Engineer: The target is the ribosomal silencing factor RsfS from a Caldisericota bacterium: MEKDYKKLVRIAARNLYNKQAENVFIYDVRNVSPFFDWVLVATGKNETHLRALLESLVEEMEKNFLSPHHIEGEEGKRWVVIDYKGFVVHIFLPEVRRYYEFDRIFEGMKKLRFVYRK

The starting nanobody, numbered sequentially rather than by an antibody scheme, is: DVQLQESGGGLVQAGGSLRLSCAASGSVSSFAIMGWWRQAPGKEREFVARIDSTGDTVLADSVKGRFTISIDSAENTLALQMNRLKPEDTAVYYCFAYDRPPYWGQGTQVTVSS

The predicted pose of the binder on its target:
Amino acid sequence: MEKDYKKLVRIAARNLYNKQAENVFIYDVRNVSPFFDWVLVATGKNETHLRALLESLVEEMEKNFLSPHHIEGEEGKRWVVIDYKGFVVHIFLPEVRRYYEFDRIFEGMKKLRFVYRK
Amino acid sequence: DVQLQESGGGLVQAGGSLRLSCAASGSVSSFAIMGWWRQAPGKEREFVARIDSTGDTVLADSVKGRFTISIDSAENTLALQMNRLKPEDTAVYYCFAYDRPPYWGQGTQVTVSS
Repeated sequence: MEKDYKKLVRIAARNLYNKQAENVFIYDVRNVSPFFDWVLVATGKNETHLRALLESLVEEMEKNFLSPHHIEGEEGKRWVVIDYKGFVVHIFLPEVRRYYEFDRIFEGMKKLRFVYRK
Repeated sequence: DVQLQESGGGLVQAGGSLRLSCAASGSVSSFAIMGWWRQAPGKEREFVARIDSTGDTVLADSVKGRFTISIDSAENTLALQMNRLKPEDTAVYYCFAYDRPPYWGQGTQVTVSS
């Protein structure tokens, strides 16, 4: 059964947003990547929050039958990368995201919207 | 595991040119995005340029019109052509390849004398 990574990355983004992650964006990289479709980027307020976001995200995606293929930076608490094959999640501390100007690498790429409450 | 190696740095007079290259142990065509960052002494690392696999480029405002980024798939390299160099371009230049996780090179020194 083919996984619907567009649906799954939106679930991941809503989970992070609902747990108070900041600057949550999904970049559409389908035209530039041969291996994954979406890049989800979020900011945790501090190391404790970043860890809580990671734990919450992994738990939520398990409910959707999706386990991480690989997690990088889990023990470092500054920049975590979660590889879900069809999409990649980046969770940064605020200063780390600013230091690298990470969003600049996706400049000009479309963003995928996810639903939020008003 | 990807390794990135920069080359082409050195000392050049203001107004001169340099071409930086970055070799990757894997295929450069397998990365969604490649780019260059730089870090001057006592300053934070800053974005210089990136190119995606379709050939679309983004350059920092400070280098637009002077620097060009390109990929040579046949040589398996990322290049940065730097023209009309200024002393403020003096920095260590780092190659970057986006995949999961992202990869950085070790850097090459560029020094522009007045």

Analyst: Every structure and effect described here comes from computational prediction, not measurement.

Engineer: The first variant is D99W in CDR3, where the binder's Asp99 only grazes target Phe36. How is predicted binding affected?

Analyst: It isn't, really. The tryptophan rests against target Phe35, but that added aromatic contact brings no clear benefit. The starting design remains the reference.

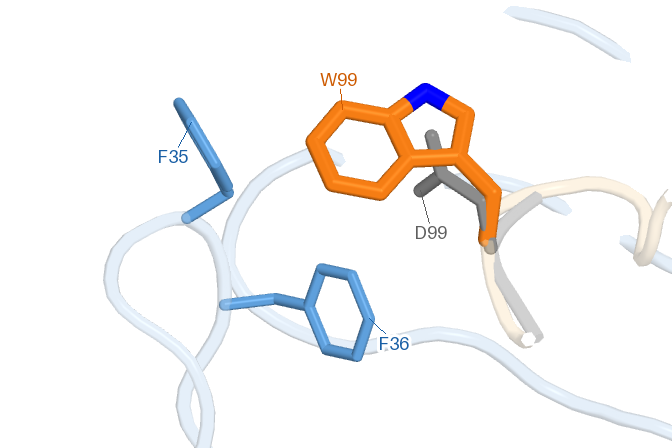
D99W is shown near target Phe35 and Phe36, with the old side chain gray, the new one orange and target residues blue. Each close-up shows one of several predicted models, with close polar atoms joined by dashes; the discussion ignores those that don't recur across predictions.

Engineer: In CDR2, Thr54 brushes target Asn31 and Val32. Is T54R likely to make the binder stickier?

Analyst: No, binding is predicted to be about unchanged. Arginine makes fuller contact with the same two residues, though the cost of ordering a long, flexible side chain may offset that. The edit is not kept.

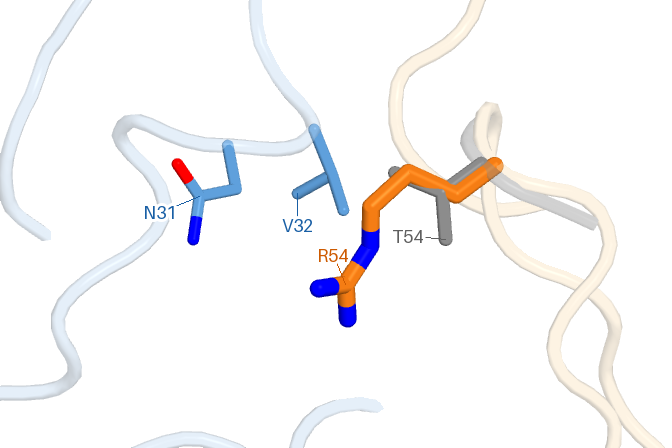
T54R is shown with target Asn31 and Val32.

Engineer: S30D and A32I come together in CDR1. The binder's Ser30 skims target Pro34 and Phe35, while its Ala32 sits against target Val32 and Ser33. What verdict would you give the pair?

Analyst: Favourable: predicted binding goes up, and this becomes the reference. Asp30 has no stable target contact, while Ile32 keeps alanine's partners and adds target Phe36. Elsewhere, binder Tyr98 loses target Val39. Isoleucine may fit this largely nonpolar loop better, but this variant cannot separate the two edits.

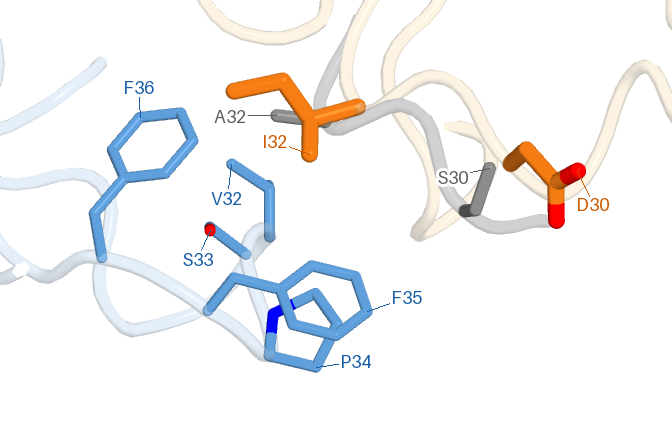
S30D and A32I are shown with target Val32, Ser33, Pro34, Phe35 and Phe36.

Engineer: Back to the binder's Asp99 and its glancing contact with target Phe36. Is D99Y good or bad news for binding?

Analyst: Bad news: predicted binding suffers, so aspartate stays. The tyrosine lies against target Phe35, and the neighbouring binder Tyr98 loses target Phe102. Tryptophan also reaches Phe35, without a penalty in the starting design, so the trouble may be the disturbed neighbour more than the aromatic ring itself.

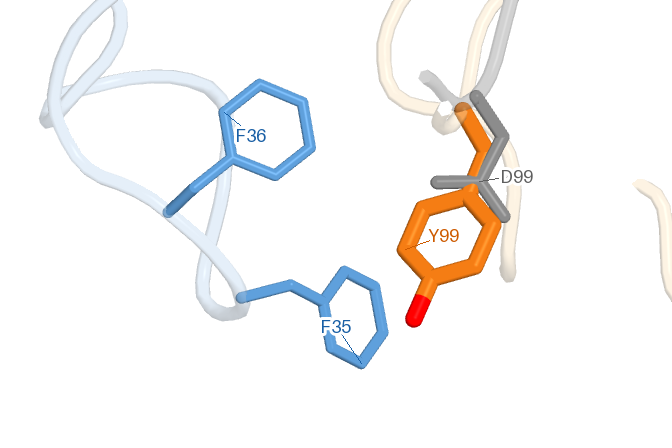
D99Y is shown with target Phe35 and Phe36.

Engineer: Phe96 in CDR3 leans on target Ile105. What does F96L do to binding?

Analyst: Very little in the prediction, and the reference stands. Leucine still meets Ile105, which suggests a smaller hydrophobic group can do the job. Binder Trp37 gains target Arg104 and binder Pro102 gains target Phe102, while binder Arg50 loses both its packing against Ile105 and its hydrogen bond to that backbone.

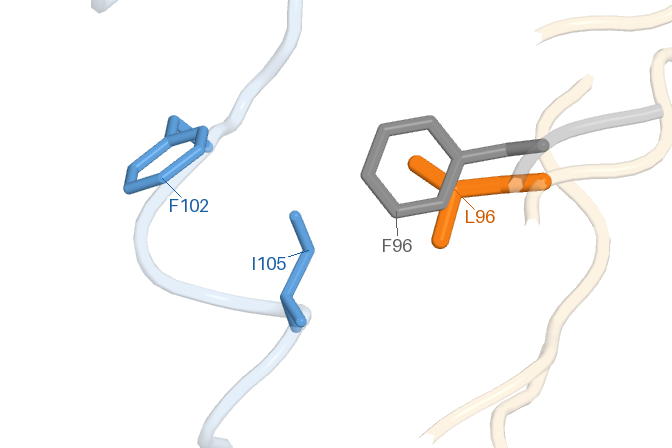
F96L is shown with target Phe102 and Ile105.

Engineer: In the reference, Arg50 of CDR2 hydrogen-bonds to the backbone of target Ile105 and Glu107 and lies against Ile105. Would R50V make the binder stickier?

Analyst: No, it is predicted to be far less sticky, and the edit is dropped. The binder cannot be placed reliably, so there are no new contacts to describe. A likely reason is that valine's short side chain has neither arginine's reach nor its hydrogen-bond donors.

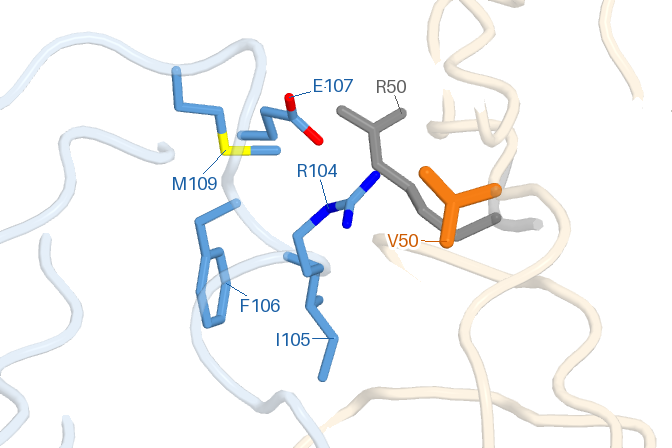
R50V is shown with target Arg104, Ile105, Phe106, Glu107 and Met109.

Engineer: The binder's Ile32 touches target Val32, Ser33 and Phe36. What is your verdict on I32L?

Analyst: Unfavourable: computed binding goes down, so isoleucine stays. Leucine keeps target Ser33 and Phe36 but loses target Val32, and binder Tyr98 comes away from Phe36. The two side chains are the same size, which points to shape: moving the branch outward may spoil the fit against that valine.

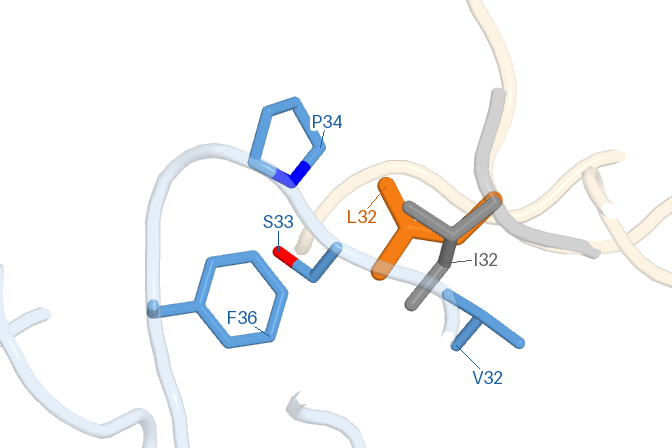
I32L is shown with target Val32, Ser33, Pro34 and Phe36.

Engineer: In CDR2, Asp52 rests against target Val32, and Ser53 hydrogen-bonds to that valine's backbone. Frankly, are D52K and S53A together good or bad news?

Analyst: Very bad news: predicted binding falls sharply, and neither edit is kept. No dependable arrangement of the complex emerges. Lysine adds length and reverses the charge, while alanine removes a hydroxyl. Either change, or their combination, could be responsible.

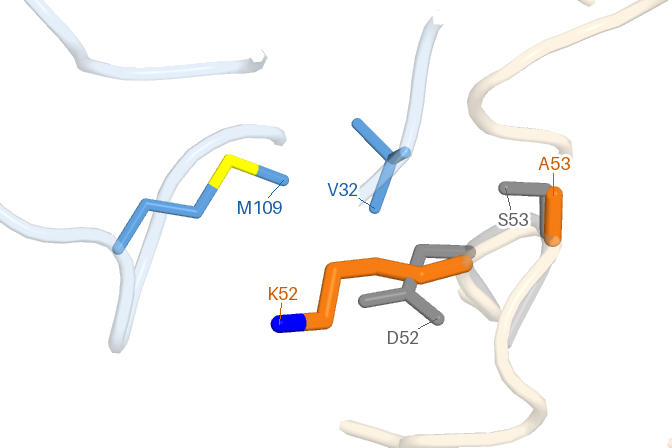
D52K and S53A are shown with target Val32 and Met109.

Engineer: Leu59 in CDR2 just reaches target Arg104. How is binding affected by L59D?

Analyst: It is predicted to stay about level, so the reference holds. Aspartate could in principle pair with that arginine, but it only grazes it too and forms no salt bridge. The position is probably too peripheral for the charge to help.

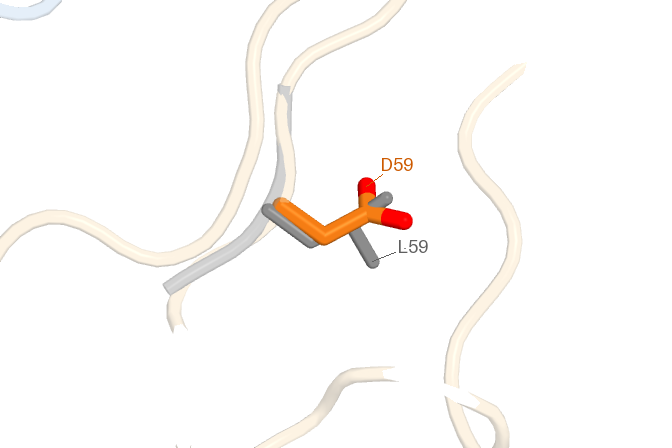
L59D is shown, with no target residue close enough to be drawn.

Engineer: Pro101 in CDR3 has no consistent contact with the target. Is P101R likely to give a stickier binder?

Analyst: Yes, it is predicted to be stickier, and it becomes the reference. The new arginine lies against Glu72, on a target strand, and forms a salt bridge with it, although binder Tyr98 loses target Phe36. The gain plausibly comes from reaching an unused negative charge, though removing proline may also relax the loop.

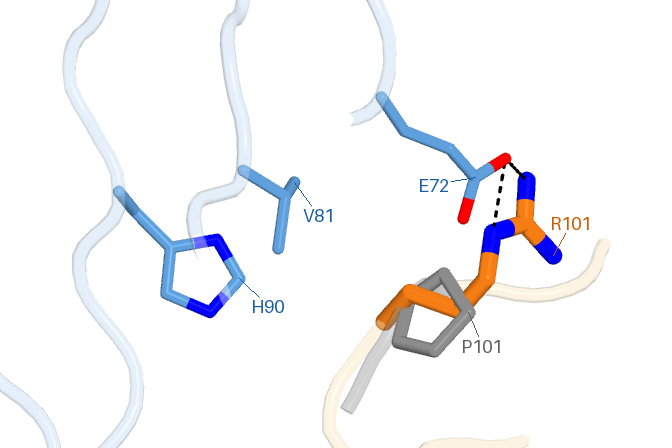
P101R is shown with target Glu72, Val81 and His90.

Engineer: Tyr98 in CDR3 hydrogen-bonds to target His90 and nestles among His90, Phe102, Ile105 and Phe106. What verdict does Y98D get?

Analyst: Strongly unfavourable: modelled binding drops a long way, and tyrosine stays. Aspartate makes only faint contact with target His90, Phe102 and Phe106, and the hydrogen bond is gone. It probably leaves a gap while putting a charge into mostly hydrophobic surroundings, where shedding water is costly.

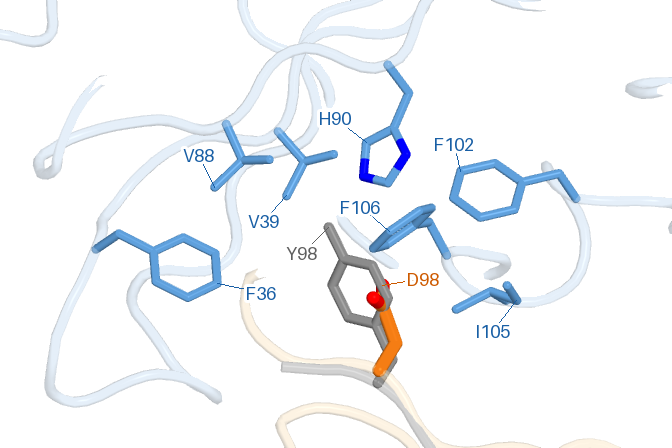
Y98D is shown with target residues including His90, Phe102, Ile105 and Phe106.

Engineer: Pro102 in CDR3 sits against target Trp79. Is P102L good or bad news for binding?

Analyst: Good news: predicted binding rises, making this the reference. Leucine keeps the Trp79 contact. Binder Ile32 gains target Val29, binder Tyr98 regains target Phe36, and binder Trp37 shifts its packing from target Ile105 to Tyr100. The framework's Gln39 and Glu44 lose their contacts with target Tyr99. A larger, more flexible hydrophobic residue may let the interface settle better, though no single contact explains the gain.

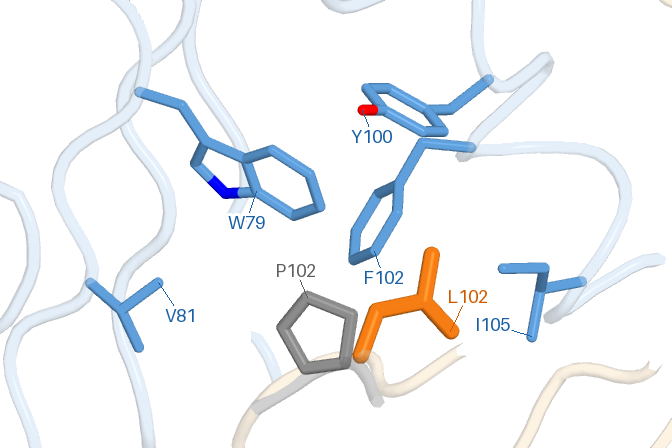
P102L is shown with target Trp79, Val81, Tyr100, Phe102 and Ile105.

Engineer: R50V comes up again on this reference, where binder Arg50 still lies against target Ile105 and bonds to the backbone of Ile105 and Glu107. How is binding affected here?

Analyst: Negatively, according to the prediction, so arginine stays. Valine scarcely reaches Ile105 and makes neither hydrogen bond, while binder Asp52 picks up target Met109. The loss is plain but smaller than before, perhaps because the two CDR3 edits now help hold the complex together.

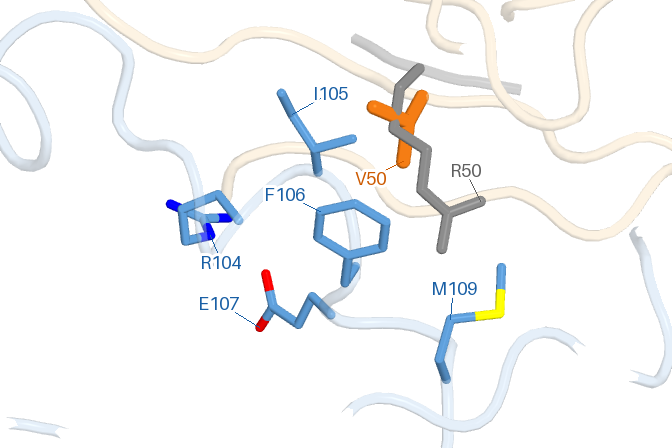
R50V is shown with target Arg104, Ile105, Phe106, Glu107 and Met109.

Engineer: The binder's Asp52 contacts target Val32. Should D52T make it stickier?

Analyst: No, binding is expected to be about the same, and the edit is not kept. Threonine contacts the same valine, while framework Phe47 loses its packing against target Glu101. A negative charge seems unnecessary at binder position 52, at least when the replacement is small.

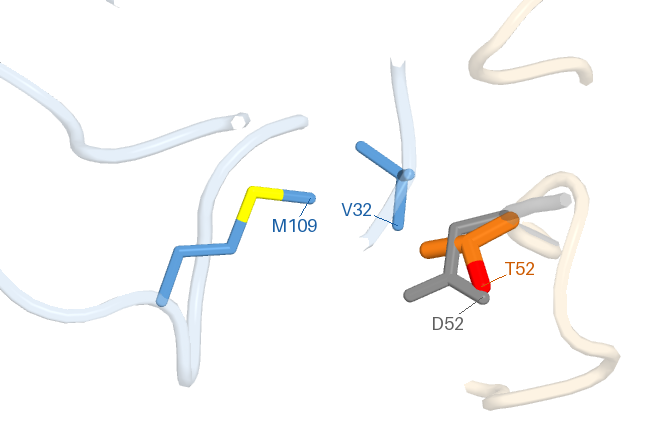
D52T is shown with target Val32 and Met109.

Engineer: Next door, binder Ser53 hydrogen-bonds to the backbone of target Val32. How would you judge S53V?

Analyst: Neutral: predicted binding is flat, and serine stays. Valine trades the hydrogen bond for packing against the same residue, so that bond appears replaceable. This casts some suspicion on lysine in the D52K and S53A pair, but neither of those edits appears alone.

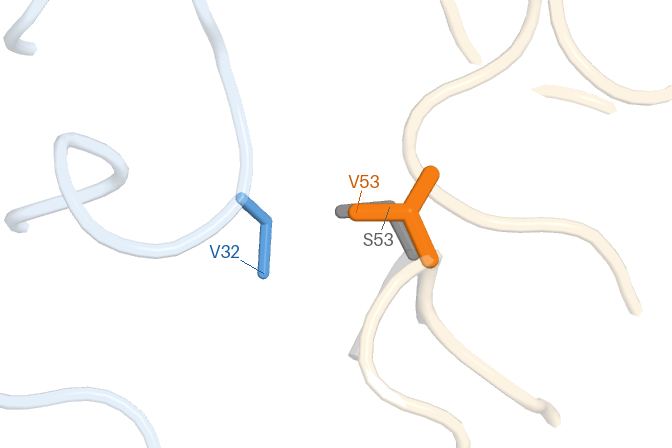
S53V is shown with target Val32.

Engineer: Asp30 in CDR1 now brushes target Phe35, and D30S restores the starting residue. Good news or bad?

Analyst: Neutral news for predicted binding, so the reference keeps aspartate. Serine touches Phe35 just as lightly. Since undoing S30D has no clear cost here, A32I probably supplies the benefit of that earlier pair.

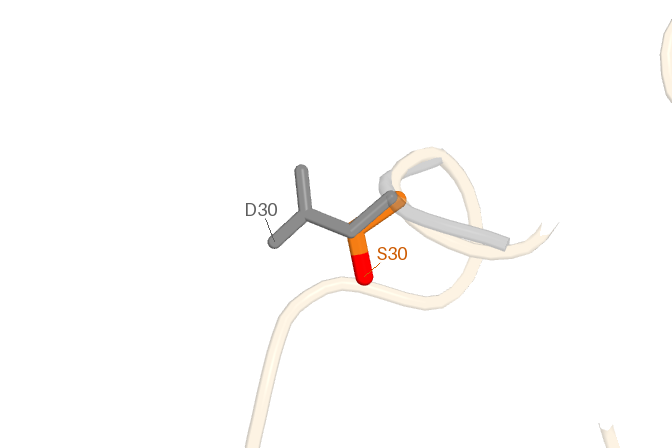
D30S is shown, with no target residue near enough to be drawn.

Engineer: The binder's Leu102 rests on target Trp79. How does L102M affect binding?

Analyst: Hardly at all, as modelled, and leucine stays. Methionine keeps Trp79 and adds target Phe102 and Ile105, and binder Gln39 recovers its hydrogen bond to target Tyr99. The extra contacts bring no clear gain, possibly because methionine gives up more freedom on binding.

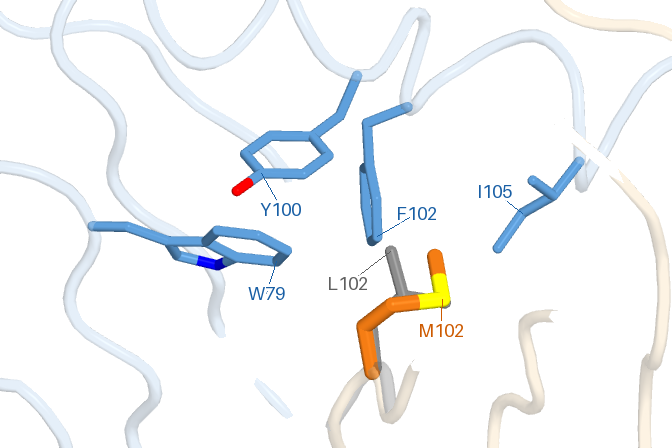
L102M is shown with target Trp79, Tyr100, Phe102 and Ile105.

Engineer: Ile32 in CDR1 now touches target Val29, Val32, Ser33 and Phe36. Is I32P likely to make the binder stickier?

Analyst: No, predicted binding is about unchanged, so isoleucine stays. Proline keeps target Val32 and Ser33 but loses Val29 and Phe36. Holding target Val32 may be what separates it from leucine. Alanine has the same partners as proline, however, so contacts alone don't explain the preferences here.

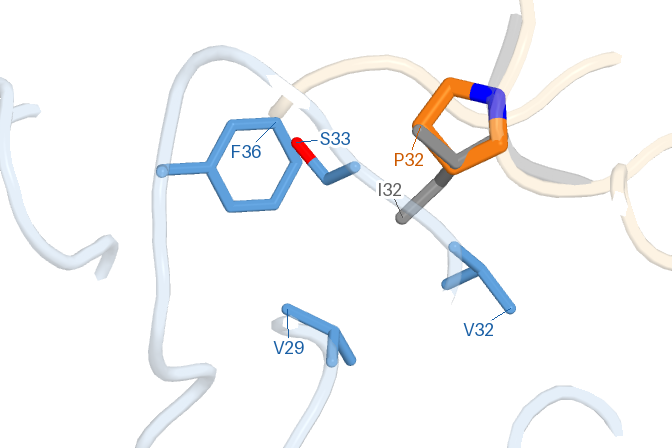
I32P is shown with target Val29, Val32, Ser33 and Phe36.

Engineer: D30R reverses the charge of binder Asp30, which skims target Phe35. Plainly put, is that good or bad news?

Analyst: Neither: computed binding holds steady, and the edit is not kept. Arginine finds no lasting partner, although binder Arg100 gains packing against target Asp83 and a hydrogen bond to the backbone of target Lys85. Serine, aspartate and arginine fare alike, probably because this position sits at the rim of the interface.

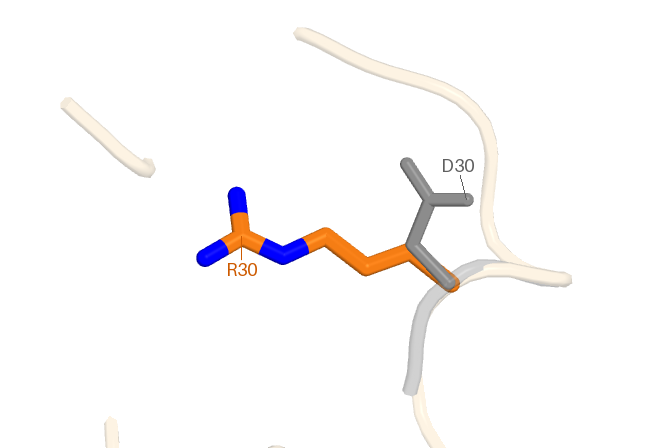
D30R is shown, with no target residue close enough to be drawn.

Engineer: Which design comes out best overall?

Analyst: The one carrying S30D, A32I, P101R and P102L. It is predicted to bind far better than the start, and its interface is modelled with confidence. Its sequence is: DVQLQESGGGLVQAGGSLRLSCAASGSVSDFIIMGWWRQAPGKEREFVARIDSTGDTVLADSVKGRFTISIDSAENTLALQMNRLKPEDTAVYYCFAYDRRLYWGQGTQVTVSS

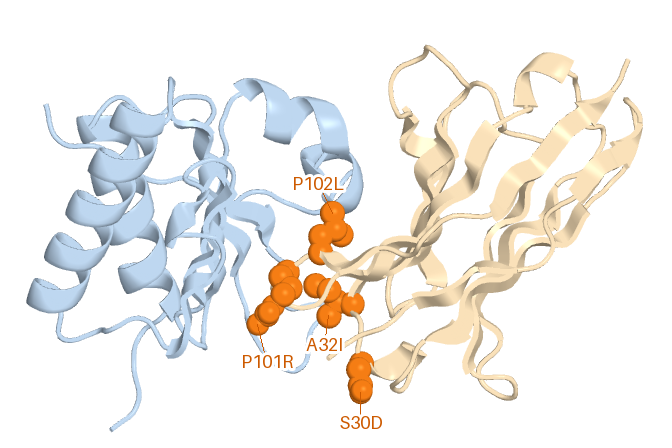
The whole final complex is shown with the target pale blue, the binder pale orange and the side chains that differ from the start as orange spheres.

Engineer: So what does this target want from a binder?

Analyst: The predictions favour two anchors on the binder. Tyr98 sets an aromatic ring among target Phe36, Phe102 and Phe106 and hydrogen-bonds to target His90. Arg50 reaches the backbone of target Ile105 and Glu107 with its hydrogen-bond donors.

Around those, they favour arginine at binder position 101 to pair with target Glu72, and leucine or methionine at 102 against target Trp79. At binder position 32, isoleucine or proline suits the target loop around Val32. There is more freedom at binder positions 30, 54 and 59, and leucine at 96, threonine at 52 and valine at 53 are each tolerated.

The binder edits they argue against most are shrinking Arg50 to valine, replacing Tyr98 with aspartate, and combining D52K with S53A. They also disfavour leucine at 32 and tyrosine at 99, each of which disturbs the packing of the binder's Tyr98.